The starting design is a nanobody that lies along a helix of the putative mono-oxygenase ydhR from unclassified Hyphomicrobiales, with CDR3 reaching toward a second helix. All structures and binding effects described here are computed, not measured.

Target: MPVILQVSFVWDEDEDAVRAESLAQAQALARRDEFEWKVILRDAPSKISGAIYLFANRQKAEAWRNDLFERRGRDIEARIFEIDEAASRLTRAPIGRAGFAPATGHGHAAAESMPIDELNASNDE

Starting nanobody: QVQLQESGGGLVQAGGSLRLSCAASGNISRDNLMGWYRQAPGKEREFVAGITYLGIAYYADSVKGRFTISRDNAKNTVYLQMNSLKPEDTAVYYCAVLQYSFSNGLTSKRYWGQGTQVTVSS

Modelled complex:
């Protein structure tokens, strides 16, 4: 049963540095398959960043959350939610499919094949 | 462990140019962010520019359009081309590398150079 992990944290760095670090982390994660997908979030006025992850099951989400707590310490909020699958599909949530190219079967392969210019188009993160 | 070796600082007149270099050695992974910070006397260290392994660059507003960051992945070296320098750019410039790794979950570690002085005279 798929689950959502919701993560948030406060930052005090320069916003441009936070944006650079966020993209560099996303590039590091592009080759990983521990999660189905990740949405990276930032609210610059409040200096809060975070993410929403889809995991294939609760055990994978718990492993990831526990690693986050061990590495980041006390300033991270992380919660696991069960998904109301029927209701969520009616609102077109991408919970039954990762949204990656089917030909490869790997999210990393799709991300690795993208041209840099197409990735640069998302620099407005 | 990563070691950073900076070069290219010095004294320059306003309107001039300098090029900073920083070579990283040791256990460098591909998943890193290289960049530059600076600290003027009596001020906090501030972000100047950063560049991801795939070459996507970010700049602080105060240097945008005047400074260009680039990297040579084969040499693990980052460069900062500083043009149209102003006295306000006077600071110690620090190379930084933020390295990501994934052996037991995603982790990161930041490394700092010793700093190189840039002085812009009016």
């Amino acid at each position: 049963m798929p689950v959502i992990l919701q993560v948030s944290f406060v930052w005090d760095e320069d916003e441009d540095a936070v944006r650079a670090e966020s993209l560099a982390q996303a590039q590091a994660l592009a080759r990983r398959d521990e999660f189905e997908w990740k949405v990276i979030l930032r609210d610059a006025p409040s200096k809060i960043s975070g993410a929403i992850y889809l995991f294939a099951n609760r055990q994978k989400a718990e492993a990831w959350r526990n690693d986050l707590f061990e590495r980041r310490g006390r300033d991270i909020e992380a919660r696991i939610f069960e998904i109301d699958e029927a209701a969520s599909r009616l609102t077109r949530a991408p919970i039954g499919r990762a949204g990656f190219a089917p030909a490869t079967g790997h999210g990393h392969a799709a991300a690795e094949s993208m041209p840099i210019d197409e990735l640069n188009a998302s620099n407005d993160e | 462990q990563v070691q950073l070796q900076e070069s290219g600082g010095g004294l320059v007149q306003a309107g001039g140019s300098l090029r900073l270099s920083c070579a990283a050695s040791g256990n460098i992974s591909r998943d890193n962010l290289m960049g530059w910070y600076r600290q003027a006397p009596g001020k906090e260290r501030e972000f100047v520019a950063g560049i991801t392994y795939l070459g996507i660059a970010y700049y602080a507003d105060s240097v945008k359009g005047r400074f260009t960051i680039s990297r040579d992945n084969a040499k693990n070296t980052v460069y900062l081309q500083m043009n149209s320098l102003k006295p306000e750019d006077t600071a110690v410039y620090y190379c930084a590398v933020l390295q990501y790794s994934f052996s037991n979950g995603l982790t990161s570690k930041r490394y700092w150079g010793q700093g190189t002085q840039v002085t812009v005279s009016s």

Numbering is sequential along each chain, not by an antibody scheme. The binder's Leu33, Thr52, Tyr58 and Tyr100 cover a nonpolar strip formed by target Ala20, Leu23, Ala24 and Ala28. Binder Asp31 and Arg110 form salt bridges with target Arg31 and Glu21, respectively. Each design mutates the parent, meaning the best binder so far. Residues below belong to the binder unless marked as the target's.

## Design 1

Q: Asp31 and Arg110 make those salt bridges, Leu54 touches target Gln27, and Leu106 lies against target Gln25 and Leu29. What follows from Asp31→Met, Leu54→Gln, Leu106→Ser and Arg110→Glu?

A: The set is predicted to be severely damaging, and no reliable binding pose emerges. Placing an acid near target Glu21 and replacing both leucines with polar residues may each contribute.

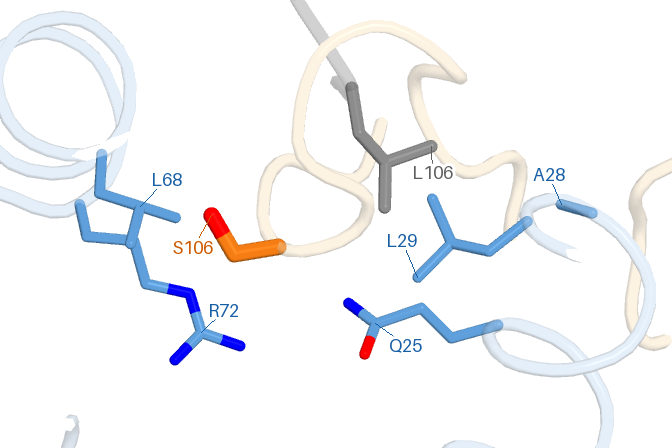
Leu106→Ser overlaid on the parent's pose near target Gln25 and Leu29, with the old side chain gray, the new one orange and target residues blue. The close-ups each come from a single predicted structure, whose polar contacts are dashed; the discussion ignores those that don't recur across predictions.

## Design 2

Q: Asp31 contacts target Ala28 and Arg31, Tyr58 covers target Arg19, Ala20 and Leu23, and Thr107 meets target Arg71. How do Asp31→Leu, Tyr58→Phe and Thr107→Trp fare?

A: The calculation disfavors them. Leu31 loses the salt bridge but touches target Ala28 and Ala121, while Phe58 and Trp107 keep their predecessors' partners. These contacts do not single out a cause.

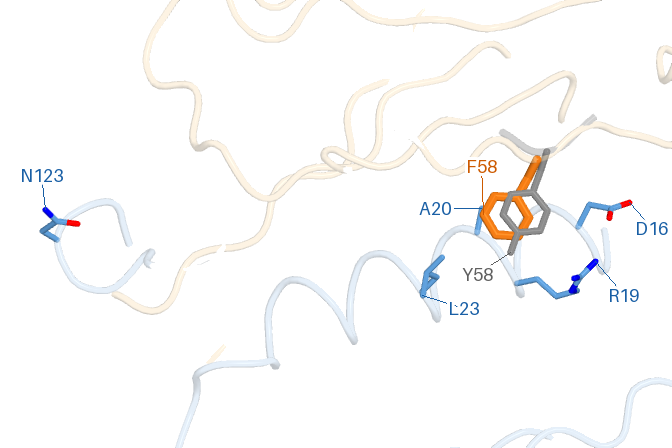
Tyr58→Phe beside target Arg19, Ala20 and Leu23.

## Design 3

Q: Thr52 sits on target Leu23 and Ala24 and hydrogen-bonds to target Gln27, which Leu54 also touches. Asn104 grazes target Asp67 and Arg71, and Leu106 meets target Gln25 and Leu29. What do Thr52→Gln, Leu54→Trp, Asn104→Lys and Leu106→Val do?

A: They are computed to be highly unfavorable. The binder cannot be placed with confidence, perhaps because larger residues at 52 and 54 crowd the helix.

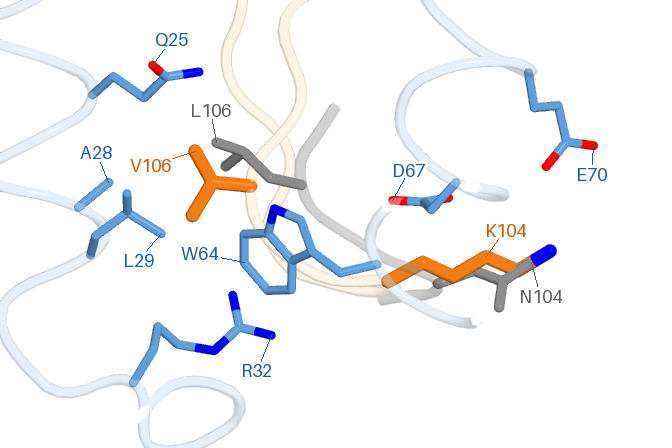
Leu106→Val and Asn104→Lys with target Gln25, Leu29 and Asp67.

## Design 4

Q: Ile56 and Tyr58 share target Leu23, and Leu98 touches target Glu21. Tyr100 hydrogen-bonds to that glutamate's backbone and covers target Ala24, Gln25 and Ala28. What comes of Ile56→Pro, Tyr58→Phe, Leu98→Ile and Tyr100→Phe?

A: The combination is predicted to be advantageous and becomes the parent. All four positions keep their packing partners, although Phe100 lacks the hydrogen bond. The backbones of Leu54 and Gly55 gain hydrogen bonds to target Gln27. Proline may hold CDR2 in a suitable shape, but no mutation can be credited alone.

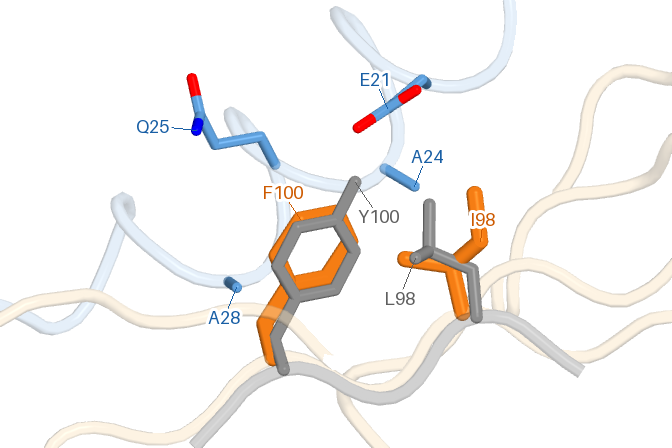
Tyr100→Phe and Leu98→Ile against target Glu21, Ala24, Gln25 and Ala28.

## Design 5

Q: Phe58 covers target Arg19, Ala20 and Leu23, Ile98 meets target Glu21, Asn104 skims target Asp67 and Arg71, and Thr107 touches that arginine. How do Phe58→His, Ile98→Ser, Asn104→Arg and Thr107→Trp compare?

A: They are predicted to be deleterious. In a shifted pose, His58 and Ser98 hydrogen-bond to target Asp16 and Glu21, respectively, and Arg104 pairs with target Glu70 but approaches the like charge of target Arg71. Position 58 leaves target Leu23, Phe100 leaves target Ala28, and Gly55 loses its bond. The new polar contacts apparently fail to compensate.

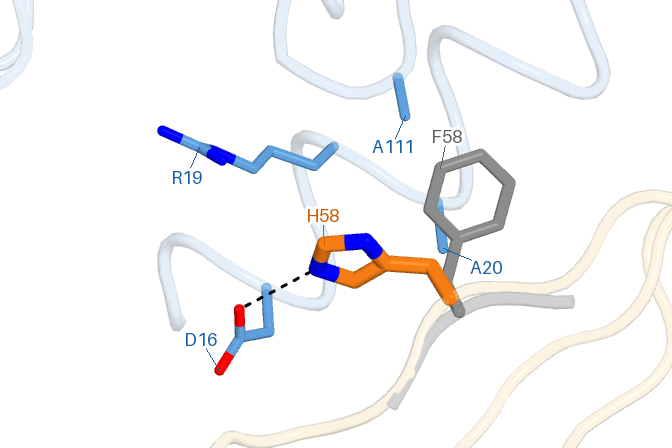
Phe58→His near target Asp16, Arg19 and Ala20, with the parent overlaid on the new pose.

## Design 6

Q: Leu33 rests on target Ala20, Glu21 and Ala24, Thr52 and Leu54 bond to target Gln27, and Asn104 brushes target Asp67 and Arg71. What happens with Leu33→Gly, Thr52→Glu, Leu54→Tyr and Asn104→Gly?

A: This design is strongly disfavored by the calculation and yields no dependable complex. Gly33 may leave a cavity, while Glu52 would bring a charge onto nonpolar surface.

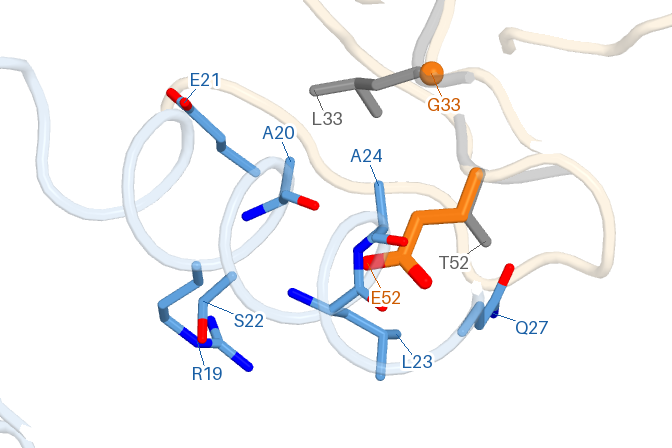
Thr52→Glu and Leu33→Gly on the parent's pose, near target Ala20, Leu23, Ala24 and Gln27.

## Design 7

Q: Arg30 lies near the like charge of target Arg31, Gly55 bonds to target Gln27, and Gly105 scarcely reaches target Asp67 and Arg71. What is the effect of Arg30→Asn, Gly55→Thr and Gly105→Glu?

A: The result is computed to be very unfavorable, with the pose left uncertain. Threonine may distort the CDR2 turn, and glutamate may be repelled by target Asp67.

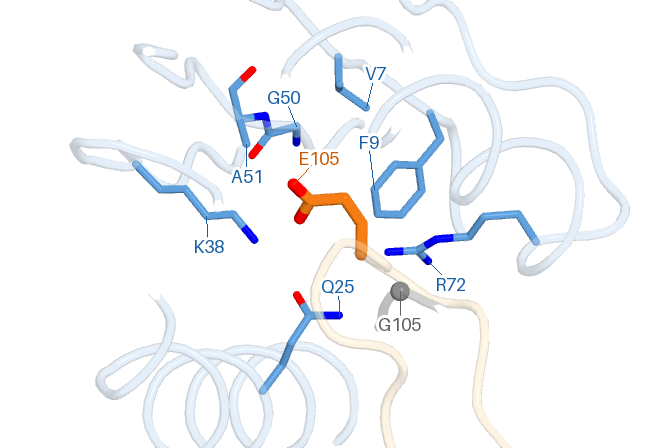
Gly105→Glu on the parent's pose, with target Gln25, Lys38 and Arg72.

## Design 8

Q: Arg30 and Asp31 both face target Arg31, one as a like charge and the other in a salt bridge, while Gly105 grazes target Asp67 and Arg71. What do Arg30→Gln, Asp31→Tyr and Gly105→Ser bring?

A: Together they are predicted to be beneficial, making this the new parent. Gln30 has no steady contact, and Tyr31 lies against target Gln27 and Ala28. Ser105 nestles among target Trp64, Asp67 and Leu68, hydrogen-bonding to target Asp67 and Arg71. The Tyr53 backbone also gains a bond to target Gln27. Less repulsion and a closer fit to the second helix plausibly outweigh the lost salt bridge.

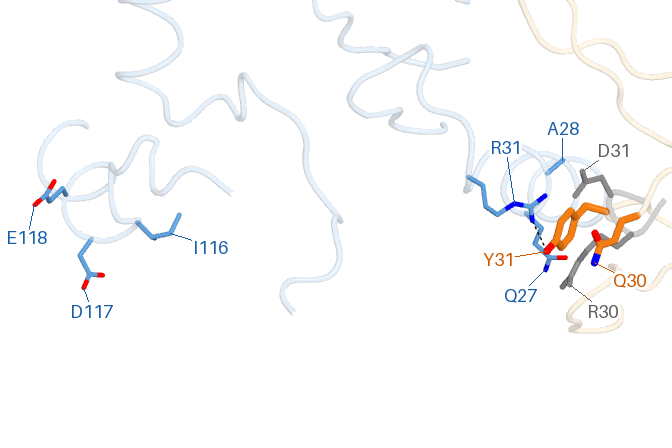
Asp31→Tyr and Arg30→Gln beside target Gln27, Ala28 and Arg31.

## Design 9

Q: Thr52 and Leu54 bond to target Gln27, while Ile98 and Arg110 engage target Glu21. How does the binder respond to Thr52→Ile, Leu54→Asp, Ile98→Val and Arg110→Lys?

A: The calculation disfavors the set. The pose moves, and although Lys110 keeps the salt bridge, Asp54 and Val98 hardly reach their partners. Ile52 retains its packing but has no hydroxyl for target Gln27, and Gly55 loses its bond too. Erosion of this network is a likely cause.

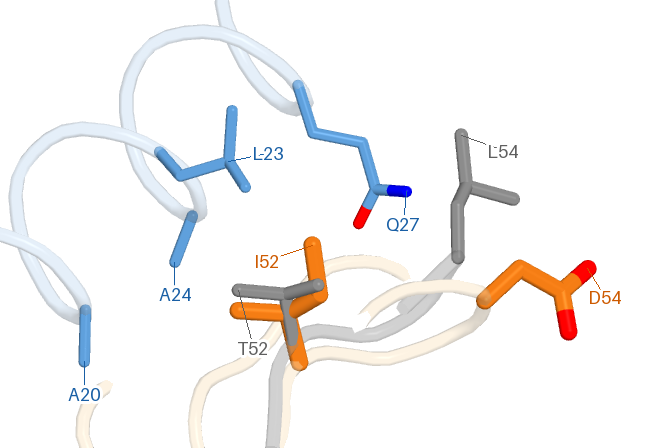
Thr52→Ile and Leu54→Asp near target Leu23, Ala24 and Gln27.

## Design 10

Q: Leu54 holds target Gln27, Ser103 hydrogen-bonds to target Asp67, and Arg110 pairs with target Glu21. What results from Leu54→Phe, Ser103→Asp and Arg110→Glu?

A: These mutations are predicted to be highly deleterious. Phe54 still touches target Gln27 but loses its backbone bond, Asp103 only brushes target Arg32, and Glu110 has no steady partner. Both new acids replace residues that bonded to target acids, so charge repulsion probably contributes.

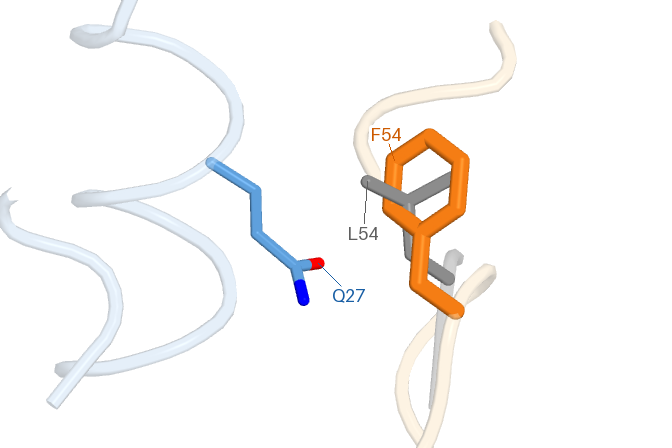
Leu54→Phe next to target Gln27.

## Design 11

Q: Leu54 engages target Gln27, Phe102 leans on target Leu29 and Arg32, and Thr107 hydrogen-bonds to target Arg71. Where do Leu54→Asn, Phe102→Leu and Thr107→Trp lead?

A: The design is computed to be unfavorable. As the pose shifts, Asn54 keeps only a glancing contact, Leu102 has no stable one, and Trp107 touches target Arg71 without the hydrogen bond. A new salt bridge from framework Lys64 to target Asp16 seems insufficient to offset these losses.

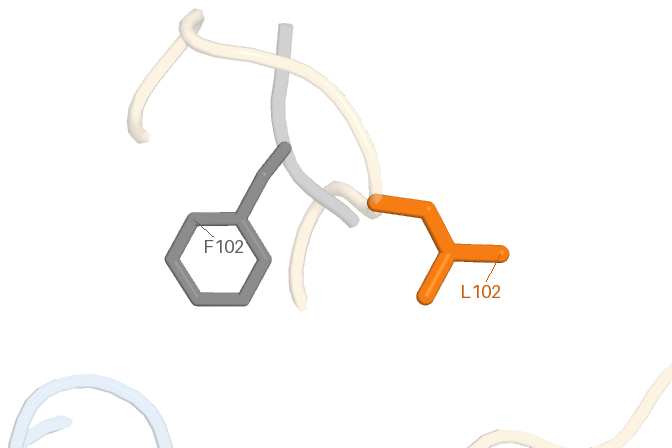
Phe102→Leu with the parent overlaid on the new pose and no target residue near enough to draw.

## Design 12

Q: Leu33 and Thr52 flank target Ala24, while Leu106 touches target Gln25 and Leu29 and bonds through its backbone to target Arg71. What about Leu33→Val, Thr52→Phe and Leu106→Tyr?

A: The trio is predicted to be very damaging, and no trustworthy pose is found. Aromatic rings may be too bulky at 52 and 106, and valine may fall short of the helix.

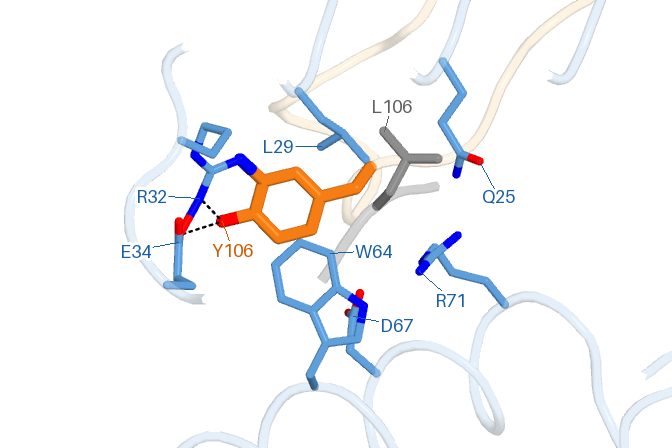
Leu106→Tyr among target Gln25, Leu29, Trp64 and Arg71.

## Design 13

Q: Leu33 covers target Ala20, Glu21 and Ala24, Asn104 touches target Asp67, and Ser105 bonds to target Asp67 and Arg71. How do Leu33→Thr, Asn104→Arg and Ser105→Gly perform?

A: They are heavily disfavored by the calculation, which cannot settle on a binding mode. Reverting to glycine removes the serine hydroxyl, but earlier parents docked with Gly105, so reduced nonpolar contact at 33 or the new arginine probably matters too.

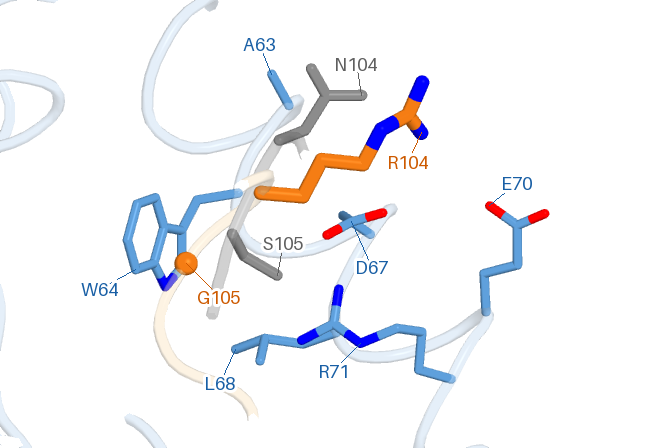
Ser105→Gly and Asn104→Arg on the parent's pose, by target Trp64, Asp67 and Arg71.

## Design 14

Q: Leu54, Asn104 and Thr107 contact target Gln27, Asp67 and Arg71, respectively. What changes with Leu54→Gly, Asn104→Arg and Thr107→Phe?

A: The predicted effect is deleterious. In an altered pose, Gly54 hardly meets target Gln27, and Tyr53 loses its bond there. Arg104 touches target Asp67 without forming a salt bridge, and Phe107 meets target Arg71 without a hydrogen bond. Lost bonds on both helices may explain the result.

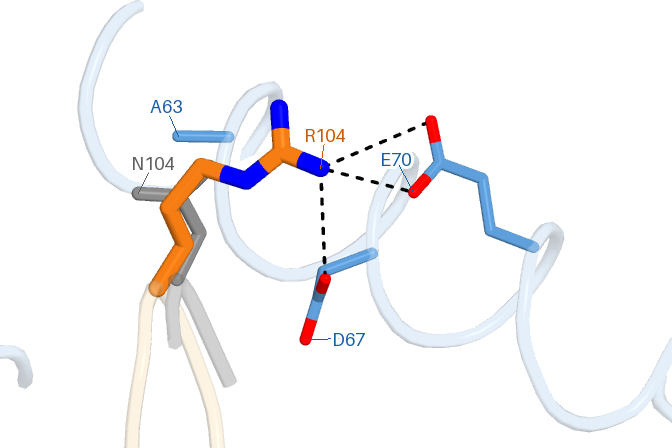
Asn104→Arg near target Ala63, Asp67 and Glu70.

## Design 15

Q: Leu33 spans target Ala20, Glu21 and Ala24, Phe102 and Leu106 share target Leu29, and Ser105 bonds to target Asp67 and Arg71. What follows from Leu33→Phe, Phe102→Leu, Ser105→Ala and Leu106→Ala?

A: This set is computed to be strongly unfavorable. Phe33 loses target Glu21, and CDR3 changes partners: Leu102 makes a backbone bond to target Arg32, Ala105 moves to target Gln25 and Leu29, and Ala106 to target Trp64 and Leu68. The smaller side chains may be unable to keep the loop in register.

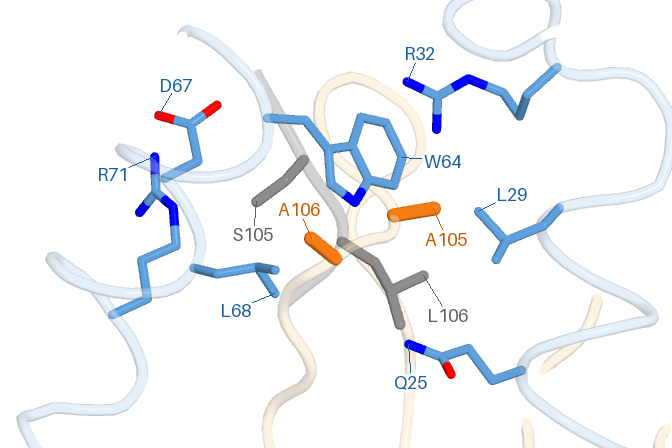
Leu106→Ala and Ser105→Ala with target Gln25, Leu29, Trp64 and Asp67.

## Design 16

Q: Thr52 and the Tyr53 backbone bond to target Gln27, Phe102 rests on target Leu29 and Arg32, and Ser105 fits against target Trp64, Asp67 and Leu68. How do Thr52→Phe, Tyr53→Asp, Phe102→Leu and Ser105→Thr fare?

A: They are predicted to be severely damaging, leaving no credible pose. Phe52 would add bulk while removing a hydrogen bond, and threonine's extra methyl may crowd position 105, though neither effect is isolated.

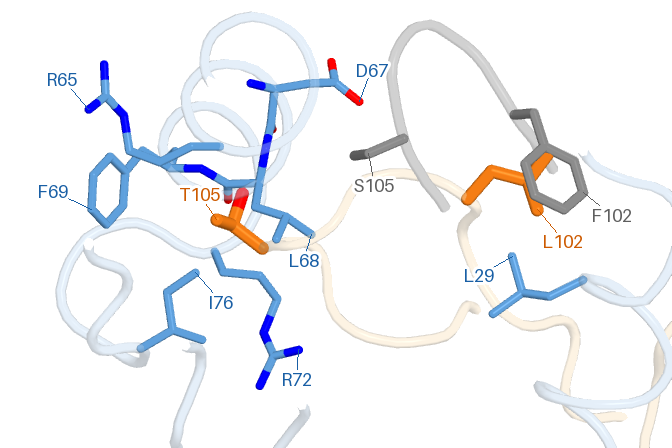
Ser105→Thr and Phe102→Leu on the parent's pose, near target Leu29, Asp67 and Leu68.

## What the predictions favor

Design 8 is the best overall: QVQLQESGGGLVQAGGSLRLSCAASGNISQYNLMGWYRQAPGKEREFVAGITYLGPAFYADSVKGRFTISRDNAKNTVYLQMNSLKPEDTAVYYCAVIQFSFSNSLTSKRYWGQGTQVTVSS

It combines Ile56→Pro, Tyr58→Phe, Leu98→Ile and Tyr100→Phe with Arg30→Gln, Asp31→Tyr and Gly105→Ser. The calculation favors it over the start and models its interface with confidence.

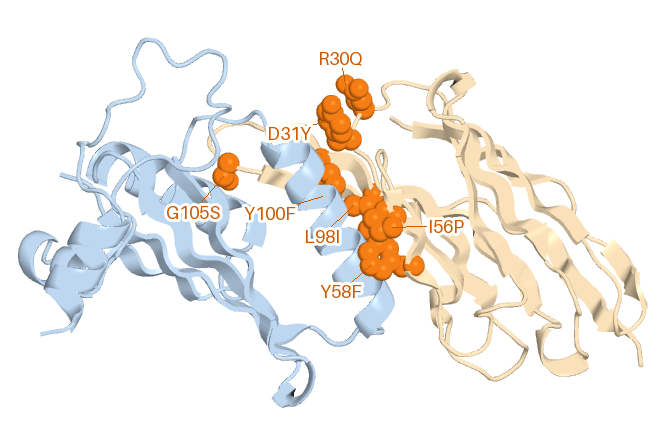
The final complex, with the target pale blue, the binder pale orange and side chains that differ from the start as orange spheres.

Because mutations always come in groups, preferences at single positions are inferences. Along the target's first helix, the predictions favor nonpolar and aromatic cover from Tyr31, Leu33, Pro56, Phe58, Ile98, Phe100, Phe102 and Leu106. They also favor hydrogen bonds to target Gln27 from a small Thr52 and the backbones of Tyr53, Leu54 and Gly55, along with a neutral residue at 30 and a positive one at 110, opposite target Glu21. On the second helix, target Asp67 and Arg71 appear best served by the small hydroxyl side chains of Ser103, Ser105 and Thr107.

The predictions disfavor designs that put acids at 103, 105 or 110, enlarge Thr52 or Thr107, shrink Phe102, or replace the leucines at 33, 54 and 106. In these models, an added salt bridge does not make up for lost packing and hydrogen bonds.